User: What stands out at this site on diaminohydroxyphosphoribosylaminopyrimidine deaminase / 5-amino-6-(5-phosphoribosylamino)uracil reductase? I have a nanobody against it.

Target: MSFRPSRRRDRRMMGRAHSLARLNHGLTGINPSVGCIILDSDGHVVGAGVTGLGGRPHAEEVALDEAGAAARGGTAYVTLEPCRERSQGGKSCSVKLLEAGIARVVCAIDDPHPVANGGIRALRDAGIEVRIGLGQRESRRLYRKFFASLL

Starting nanobody: QVQLVESGGGLVQAGGSLRLSCAASGATFSGAIFTWFRQAPGKEREFVAAVPWEVPVGTYLPSVKGRFTISRDNAKNTVYLQMSSLKPEDTAVYYCGGQSPSSYGYVTEADYWGQGTQVTVSS

This is the structural model for those sequences.
């Protein structure tokens, strides 16, 4: 463990995750376009992902697939809370982050959707450090329509 | 005032290649999204590809994925569209567009537009 997180780097990486999220915004069907950046334990970017066209795969899946074993001990930046519950035919993104050995998650905003919320709690219960709220204004604006559909 | 200037269009035979350039000037584009659109005669303008300023990951219209590559050179404030395996149906005016860092609209929308460059693919 030769790398310490910094607030300046966290801000920079979340900005990049939001740039990814905006890339497919409007092209992901009913799912929000989420961005994800993965740093290895040394602070190098080893994975990047955005929600796929039509809403699948999830950004975390794409970023983790790219990072492979390099994700172990790393940090994931996500623009929306990783889902807690298993979607049809697969593991939830919070479970995938845990199984990949991610040590730290920086999340811009929690997901108020009943089926998806609780991912932050699940990650913390498993011993993963979670920072929430960095970039929250940006995610609130980006996901305004998605959150309004829940009200 | 932001200006986008496209170049690199022309006439090419089917199966050929072209590289389009979009030179951006006027302001720093940190956090911006750059997009290529095209409009064929009698059709609506359609999204082709987009790339964010700060991450080298692009997204593509499915019919061009694998044939077109969007990239950027941040030092030159320039975005490129490398087009290969061109088909007659790729014939269109290609427009460069940009979304400002504070834009939260859909990726298929743009705050700024270039004048367009004609690409004609002969069979």
């Amino acid at each position: 463990m030769s790398f310490r997180p910094s607030r300046r780097r966290d801000r920079r990486m979340m900005g990049r995750a939001h740039s990814l999220a905006r890339l497919n915004h409007g092209l992901t069907g009913i799912n929000p376009s989420v961005g994800c950046i993965i740093l290895d334990s040394d602070g190098h970017v080893v994975g990047a992902g955005v929600t796929g066209l039509g809403g699948r795969p999830h950004a975390e899946e794409v970023a983790l697939d790219e990072a492979g074993a390099a994700a172990r001990g790393g940090t994931a930046y996500v623009t929306l809370e990783p889902c807690r519950e298993r979607s049809q035919g697969g593991k939830s993104c919070s479970v995938k982050l845990l199984e990949a050995g991610i040590a730290r998650v920086v999340c811009a905003i929690d997901d108020p959707h009943p089926v998806a919320n609780g991912g932050i709690r699940a990650l913390r219960d498993a011993g993963i450090e979670v920072r929430i709220g960095l970039g929250q204004r940006e995610s609130r604006r980006l996901y305004r329509k998605f959150f309004a559909s829940l009200l | 005032q932001v200006q986008l200037v496209e170049s690199g269009g022309g006439l090419v035979q089917a199966g050929g290649s072209l590289r389009l350039s979009c030179a951006a000037s006027g302001a720093t584009f940190s956090g911006a999204i750059f997009t290529w659109f095209r409009q064929a005669p009698g059709k609506e303008r359609e999204f082709v590809a987009a790339v964010p300023w700060e991450v080298p990951v692009g997204t593509y219209l499915p019919s061009v994925k694998g044939r077109f590559t969007i990239s950027r050179d941040n030092a030159k404030n320039t975005v490129y569209l490398q087009m290969s395996s061109l088909k007659p149906e790729d014939t269109a005016v290609y427009y460069c567009g940009g979304q400002s860092p504070s834009s939260y609209g859909y990726v298929t929308e743009a705050d700024y537009w270039g004048q367009g460059t004609q690409v004609t693919v002969s069979s």

Model: A helical arginine, the target's Arg22, which takes hydrogen bonds from the backbone of both CDR1 and CDR3. Numbering is sequential along each chain, with no antibody scheme. All structures and binding outcomes here are computational estimates, and none has been measured.

User: After Y106P, does predicted binding go down?

Model: No, it goes up, making this the running best. In CDR3, Tyr106 lies against the target's His25 and Gly26, while proline keeps only Gly26. A lost contact cannot explain the gain, though proline may stiffen the loop.

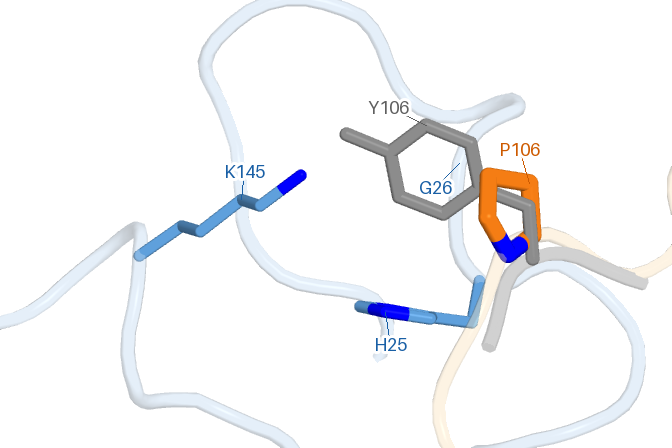
Y106P near the target's His25 and Gly26, with the old side chain gray, the new one orange and target residues blue. These views use one predicted model apiece and draw its polar contacts as dashes; the discussion ignores those that don't recur across predictions.

User: How does V51I, V57W and P106H rank against the running best?

Model: They look equivalent in the predictions, so nothing carries forward. In CDR2, Ile51 still only grazes the target's Leu23, while Trp57 extends from Leu20 to Arg16, Ile37, Val45 and Ala48. His106 restores contact with His25. Losses elsewhere, including binder Glu54's hydrogen bond to Ser19, may offset this.

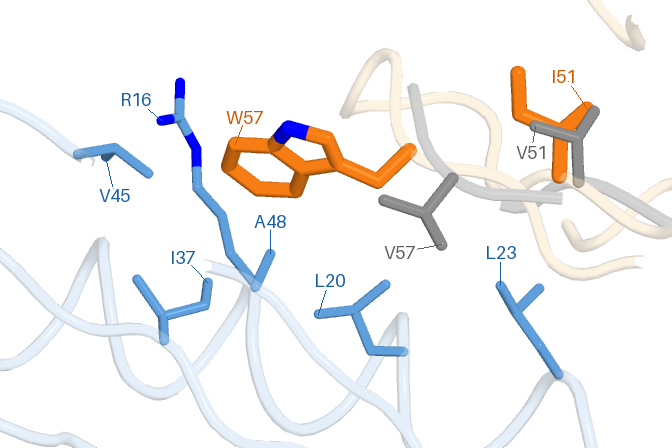
V57W and V51I with the target's Arg16, Leu20, Leu23 and Ile37.

User: Would G31R, Y104Q and T108V change binding?

Model: Yes, it is predicted to be far weaker. Arg31 in CDR1 loses glycine's backbone bond to the target's Arg22. In CDR3, Gln104 keeps tyrosine's contacts with His25 and Arg141 but loses Leu142, and Val108 slips from Leu27. Any of these could contribute.

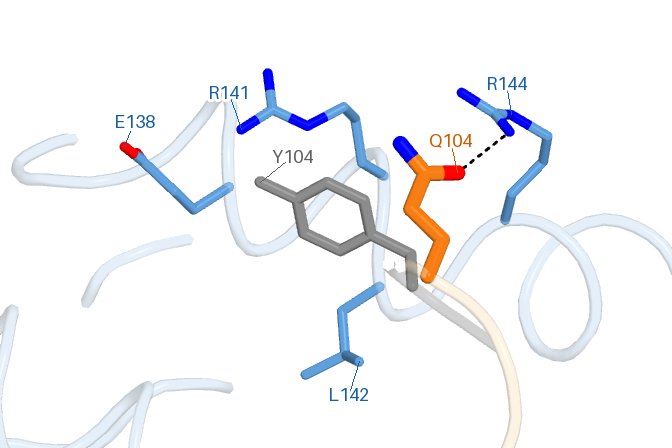
Y104Q with the target's Glu138, Arg141 and Leu142.

User: Is the variant with P52E, Y104R and P106I predicted to bind more strongly?

Model: No, far more weakly, and its pose is too uncertain to read contacts. Glu52 may put a charge where CDR2's proline meets the target's Ser19 and Leu23, and Arg104 may repel Arg141. The role of Ile106 is unclear.

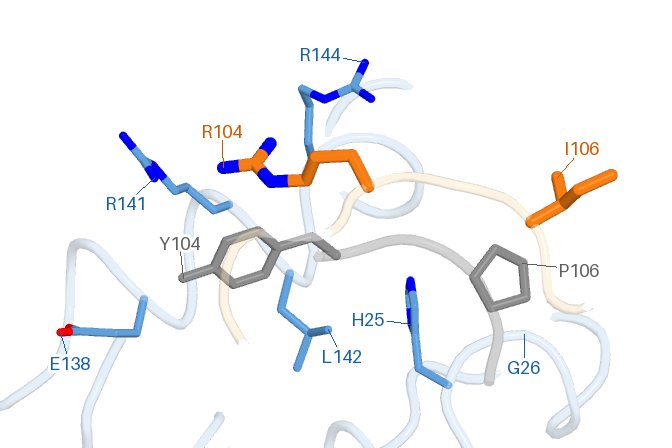
Y104R and P106I laid onto the earlier pose, near the target's Gly26 and Arg141.

User: Does predicted binding fall with I33V, E54K and Y104L?

Model: Yes, sharply. Val33 in CDR1 loosens isoleucine's contact with the target's Arg22. Lys54 gives up the hydrogen bond to Ser19 and brings positive charge near Arg16. Leu104 misses Leu142, and the binder's Gly31 and Val107 lose backbone bonds, so no single cause stands out.

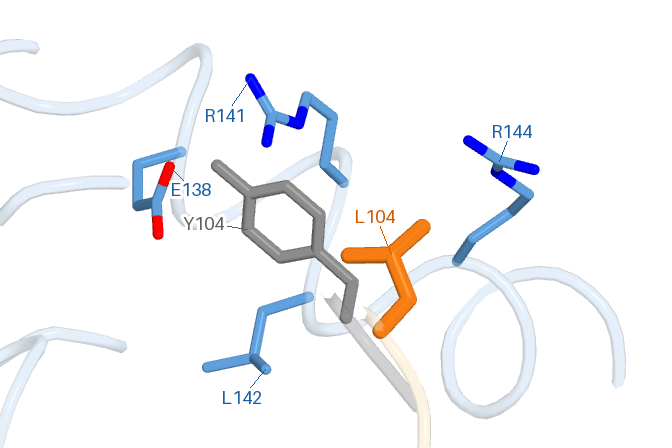
Y104L with the target's Arg141 and Leu142.

User: Which binds more strongly, G58Y or the running best?

Model: Neither, by prediction, so glycine stays. Gly58 in CDR2 just brushes the target's Leu23, and tyrosine finds no lasting contact, so its ring seems to add nothing.

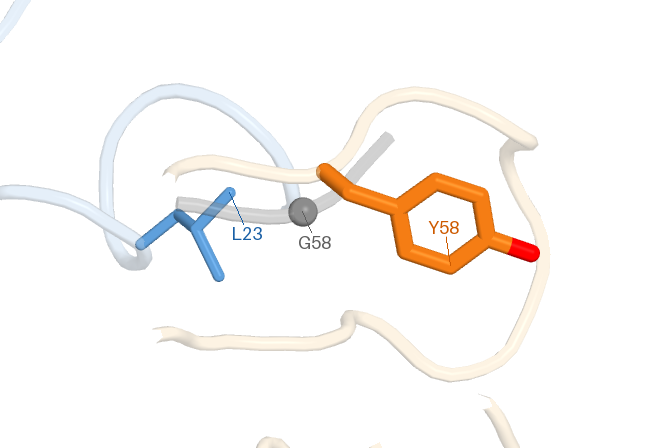
G58Y beside the target's Leu23.

User: Would G31N, P52A and E54D make any difference?

Model: Yes, modelled binding is stronger, and this becomes the running best. Asp54 keeps the hydrogen bond to the target's Ser19 and adds contact with Arg16, plausibly a good neighbour for a short acid. Ala52 retains Ser19 but leaves Leu23, which binder Ile33 now reaches. Asn31 loses the bond to Arg22. The gain belongs to the set.

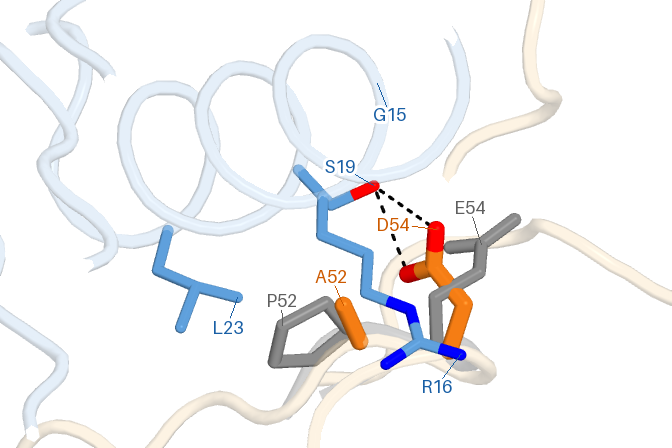
E54D and P52A with the target's Arg16, Ser19 and Leu23.

User: Are I33V, V55I and P101G predicted to strengthen binding?

Model: Yes, and all three join the running best. In CDR2, Ile55 keeps valine's contacts with the target's Arg16 and Leu20 and adds Ile37, perhaps filling the hydrophobic patch better. Val33 holds Arg22 and Leu23 as isoleucine does. Gly101 in CDR3 drops proline's backbone bond to Arg22, while Asn31 gains one. No replacement is isolated.

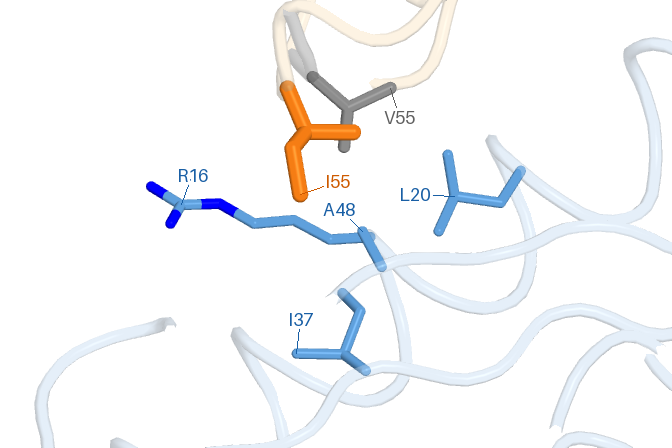
V55I with the target's Arg16, Leu20 and Ile37.

User: After V57I, S100G and Y104L, is predicted binding lower?

Model: Yes, plainly. Ile57 adds the target's Ala48 to Leu20, and Gly100 in CDR3 preserves serine's backbone bond to Arg22. Leu104 is the likeliest cause: it keeps His25 and Arg141 but loses Glu138 and Leu142, which tyrosine's ring reaches here.

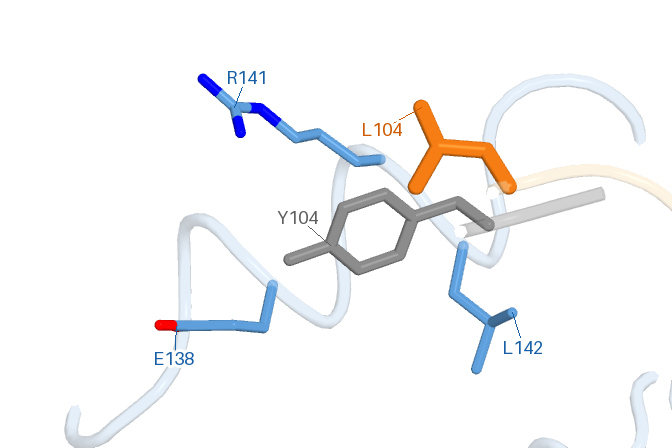
Y104L with the target's Glu138, Arg141 and Leu142.

User: Where does S100D rank against the running best?

Model: They are predicted to be level, so serine stays. An acid might seem suited to the target's Arg22, but Asp100 forms no salt bridge and loses the backbone bond. That bond alone appears dispensable.

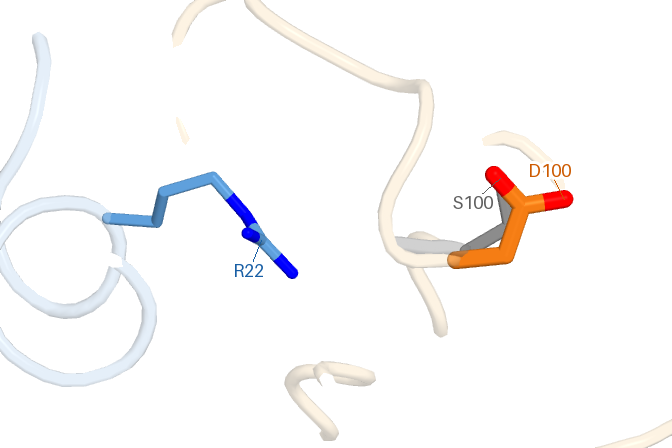
S100D beside the target's Arg22.

User: Would T59I, S103M and T108I alter binding?

Model: Yes, it is expected to be much weaker. In CDR2, Ile59 still rests on the target's Leu23 and Asn24 but lacks threonine's hydroxyl and its hydrogen bond to Asn24. Ile108 loses Leu27. Met103 in CDR3 gains a backbone bond to Arg22, apparently too little to compensate.

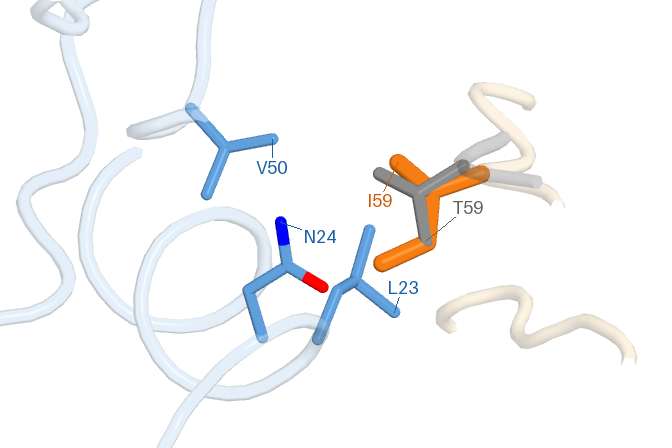
T59I with the target's Leu23 and Asn24.

User: Do A50M, T59V and Y104R give stronger predicted binding?

Model: No, far weaker, with no dependable pose. Met50 might crowd the target's Leu23, which CDR2's alanine only skims. Val59 has no hydroxyl for Asn24, and Arg104 again risks repelling Arg141. These remain guesses.

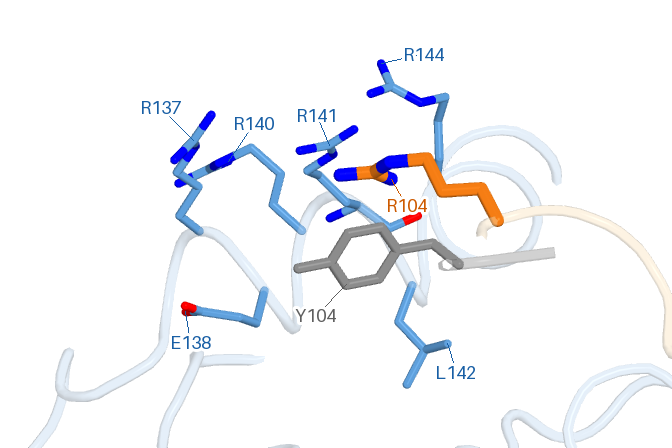
Y104R laid onto the earlier pose, near the target's Glu138, Arg141 and Leu142.

User: Does modelled binding drop with N31Q, T59N and S103W?

Model: Yes, steeply. Gln31 loses the backbone bond to the target's Arg22, while Trp103 gains one. Asn59 hydrogen-bonds to Asn24 and the Leu23 backbone but no longer packs against either. Position 59 may need threonine's shape as well as its polarity, though the other replacements could be responsible.

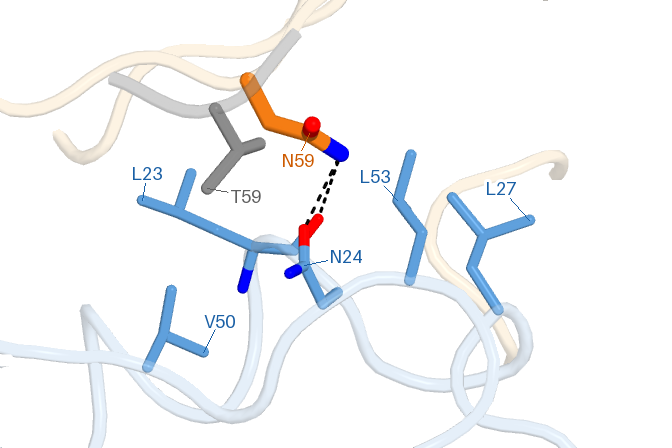
T59N with the target's Leu23 and Asn24.

User: How does G101Y compare with the running best?

Model: Their predicted binding is about equal, so glycine remains. Tyr101 makes a backbone bond to the target's Arg22, which glycine scarcely reaches, while binder Asn31 loses its own. This looks like an even exchange.

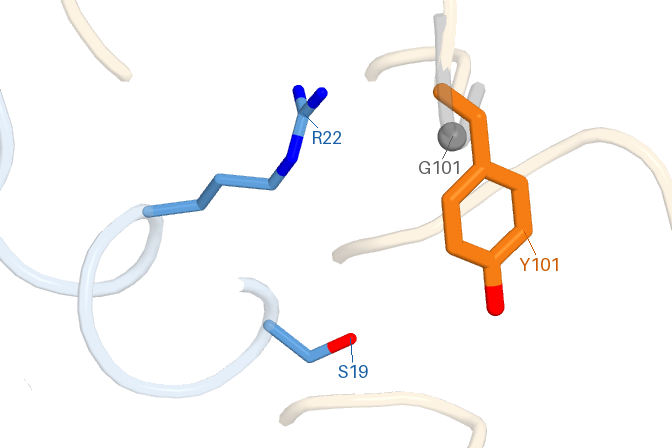
G101Y near the target's Ser19 and Arg22.

User: Would S100G, S103D and Y104F bind any differently?

Model: No, essentially the same in the predictions, and the running best stands. Gly100 keeps its backbone bond to the target's Arg22, and Asp103 adds one. Phe104 preserves tyrosine's contacts with His25, Glu138, Arg141 and Leu142 and also meets Arg22, suggesting the ring matters more than the hydroxyl.

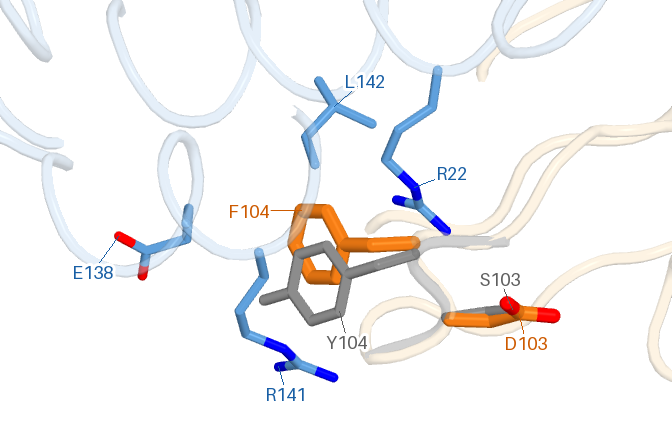
Y104F and S103D with the target's Arg22, Glu138, Arg141 and Leu142.

User: Is V107H predicted to bind more strongly?

Model: No, it appears comparable, so valine stays. Val107 in CDR3 sits on the target's Leu23 and Leu27 and pairs backbones with His25. Histidine trades these for a hydrogen bond to the Leu23 backbone, which may compensate together with small gains elsewhere.

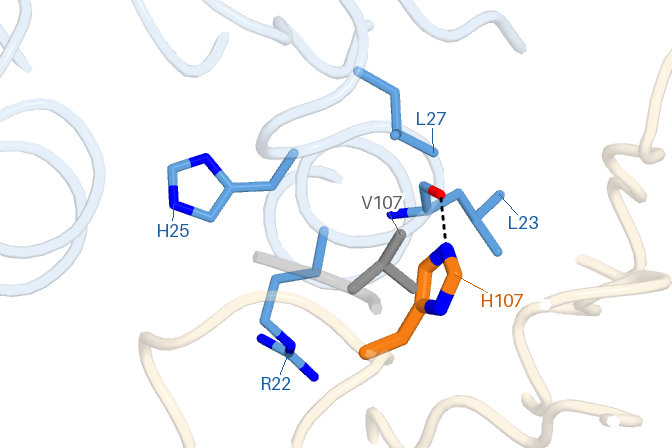
V107H with the target's Leu23, His25 and Leu27.

User: Which design is best overall, and what does this target want?

Model: The best carries N-terminal to C-terminal replacements G31N, I33V, P52A, E54D, V55I, P101G and Y106P. It is predicted to bind far more strongly than the start, with a confidently modelled interface.

Final nanobody: QVQLVESGGGLVQAGGSLRLSCAASGATFSNAVFTWFRQAPGKEREFVAAVAWDIPVGTYLPSVKGRFTISRDNAKNTVYLQMSSLKPEDTAVYYCGGQSGSSYGPVTEADYWGQGTQVTVSS

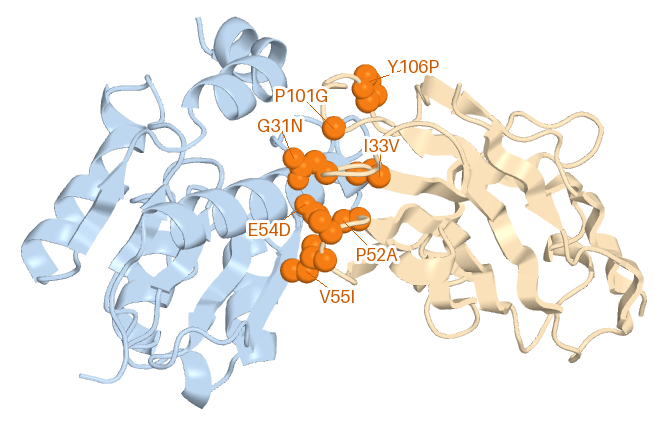
The final complex, with the target pale blue, the binder pale orange and side chains changed from the start as orange spheres.

The predictions favor an aromatic ring at binder position 104, spanning the target's Glu138, Arg141 and Leu142, and threonine at 59, packing on Leu23 and bonding to Asn24. They favor a short acid at 54 beside Arg16 and Ser19, and hydrophobic side chains at 55 and 57 over Leu20, although extra bulk at 57 shows no benefit. Proline at 106 is the only isolated gain.

Binder Val33 and Val107 cover Leu23, while Val107, Thr108 and framework Phe47 meet Leu27. The target's Arg22 takes backbone bonds from CDR1 and CDR3, and their exact source seems flexible.

The predictions argue against glutamine, leucine or arginine at 104, lysine at 54, and replacing Thr59 or Thr108. Each appears only alongside other replacements, so these cautions are inferences, best supported at 104 and 59.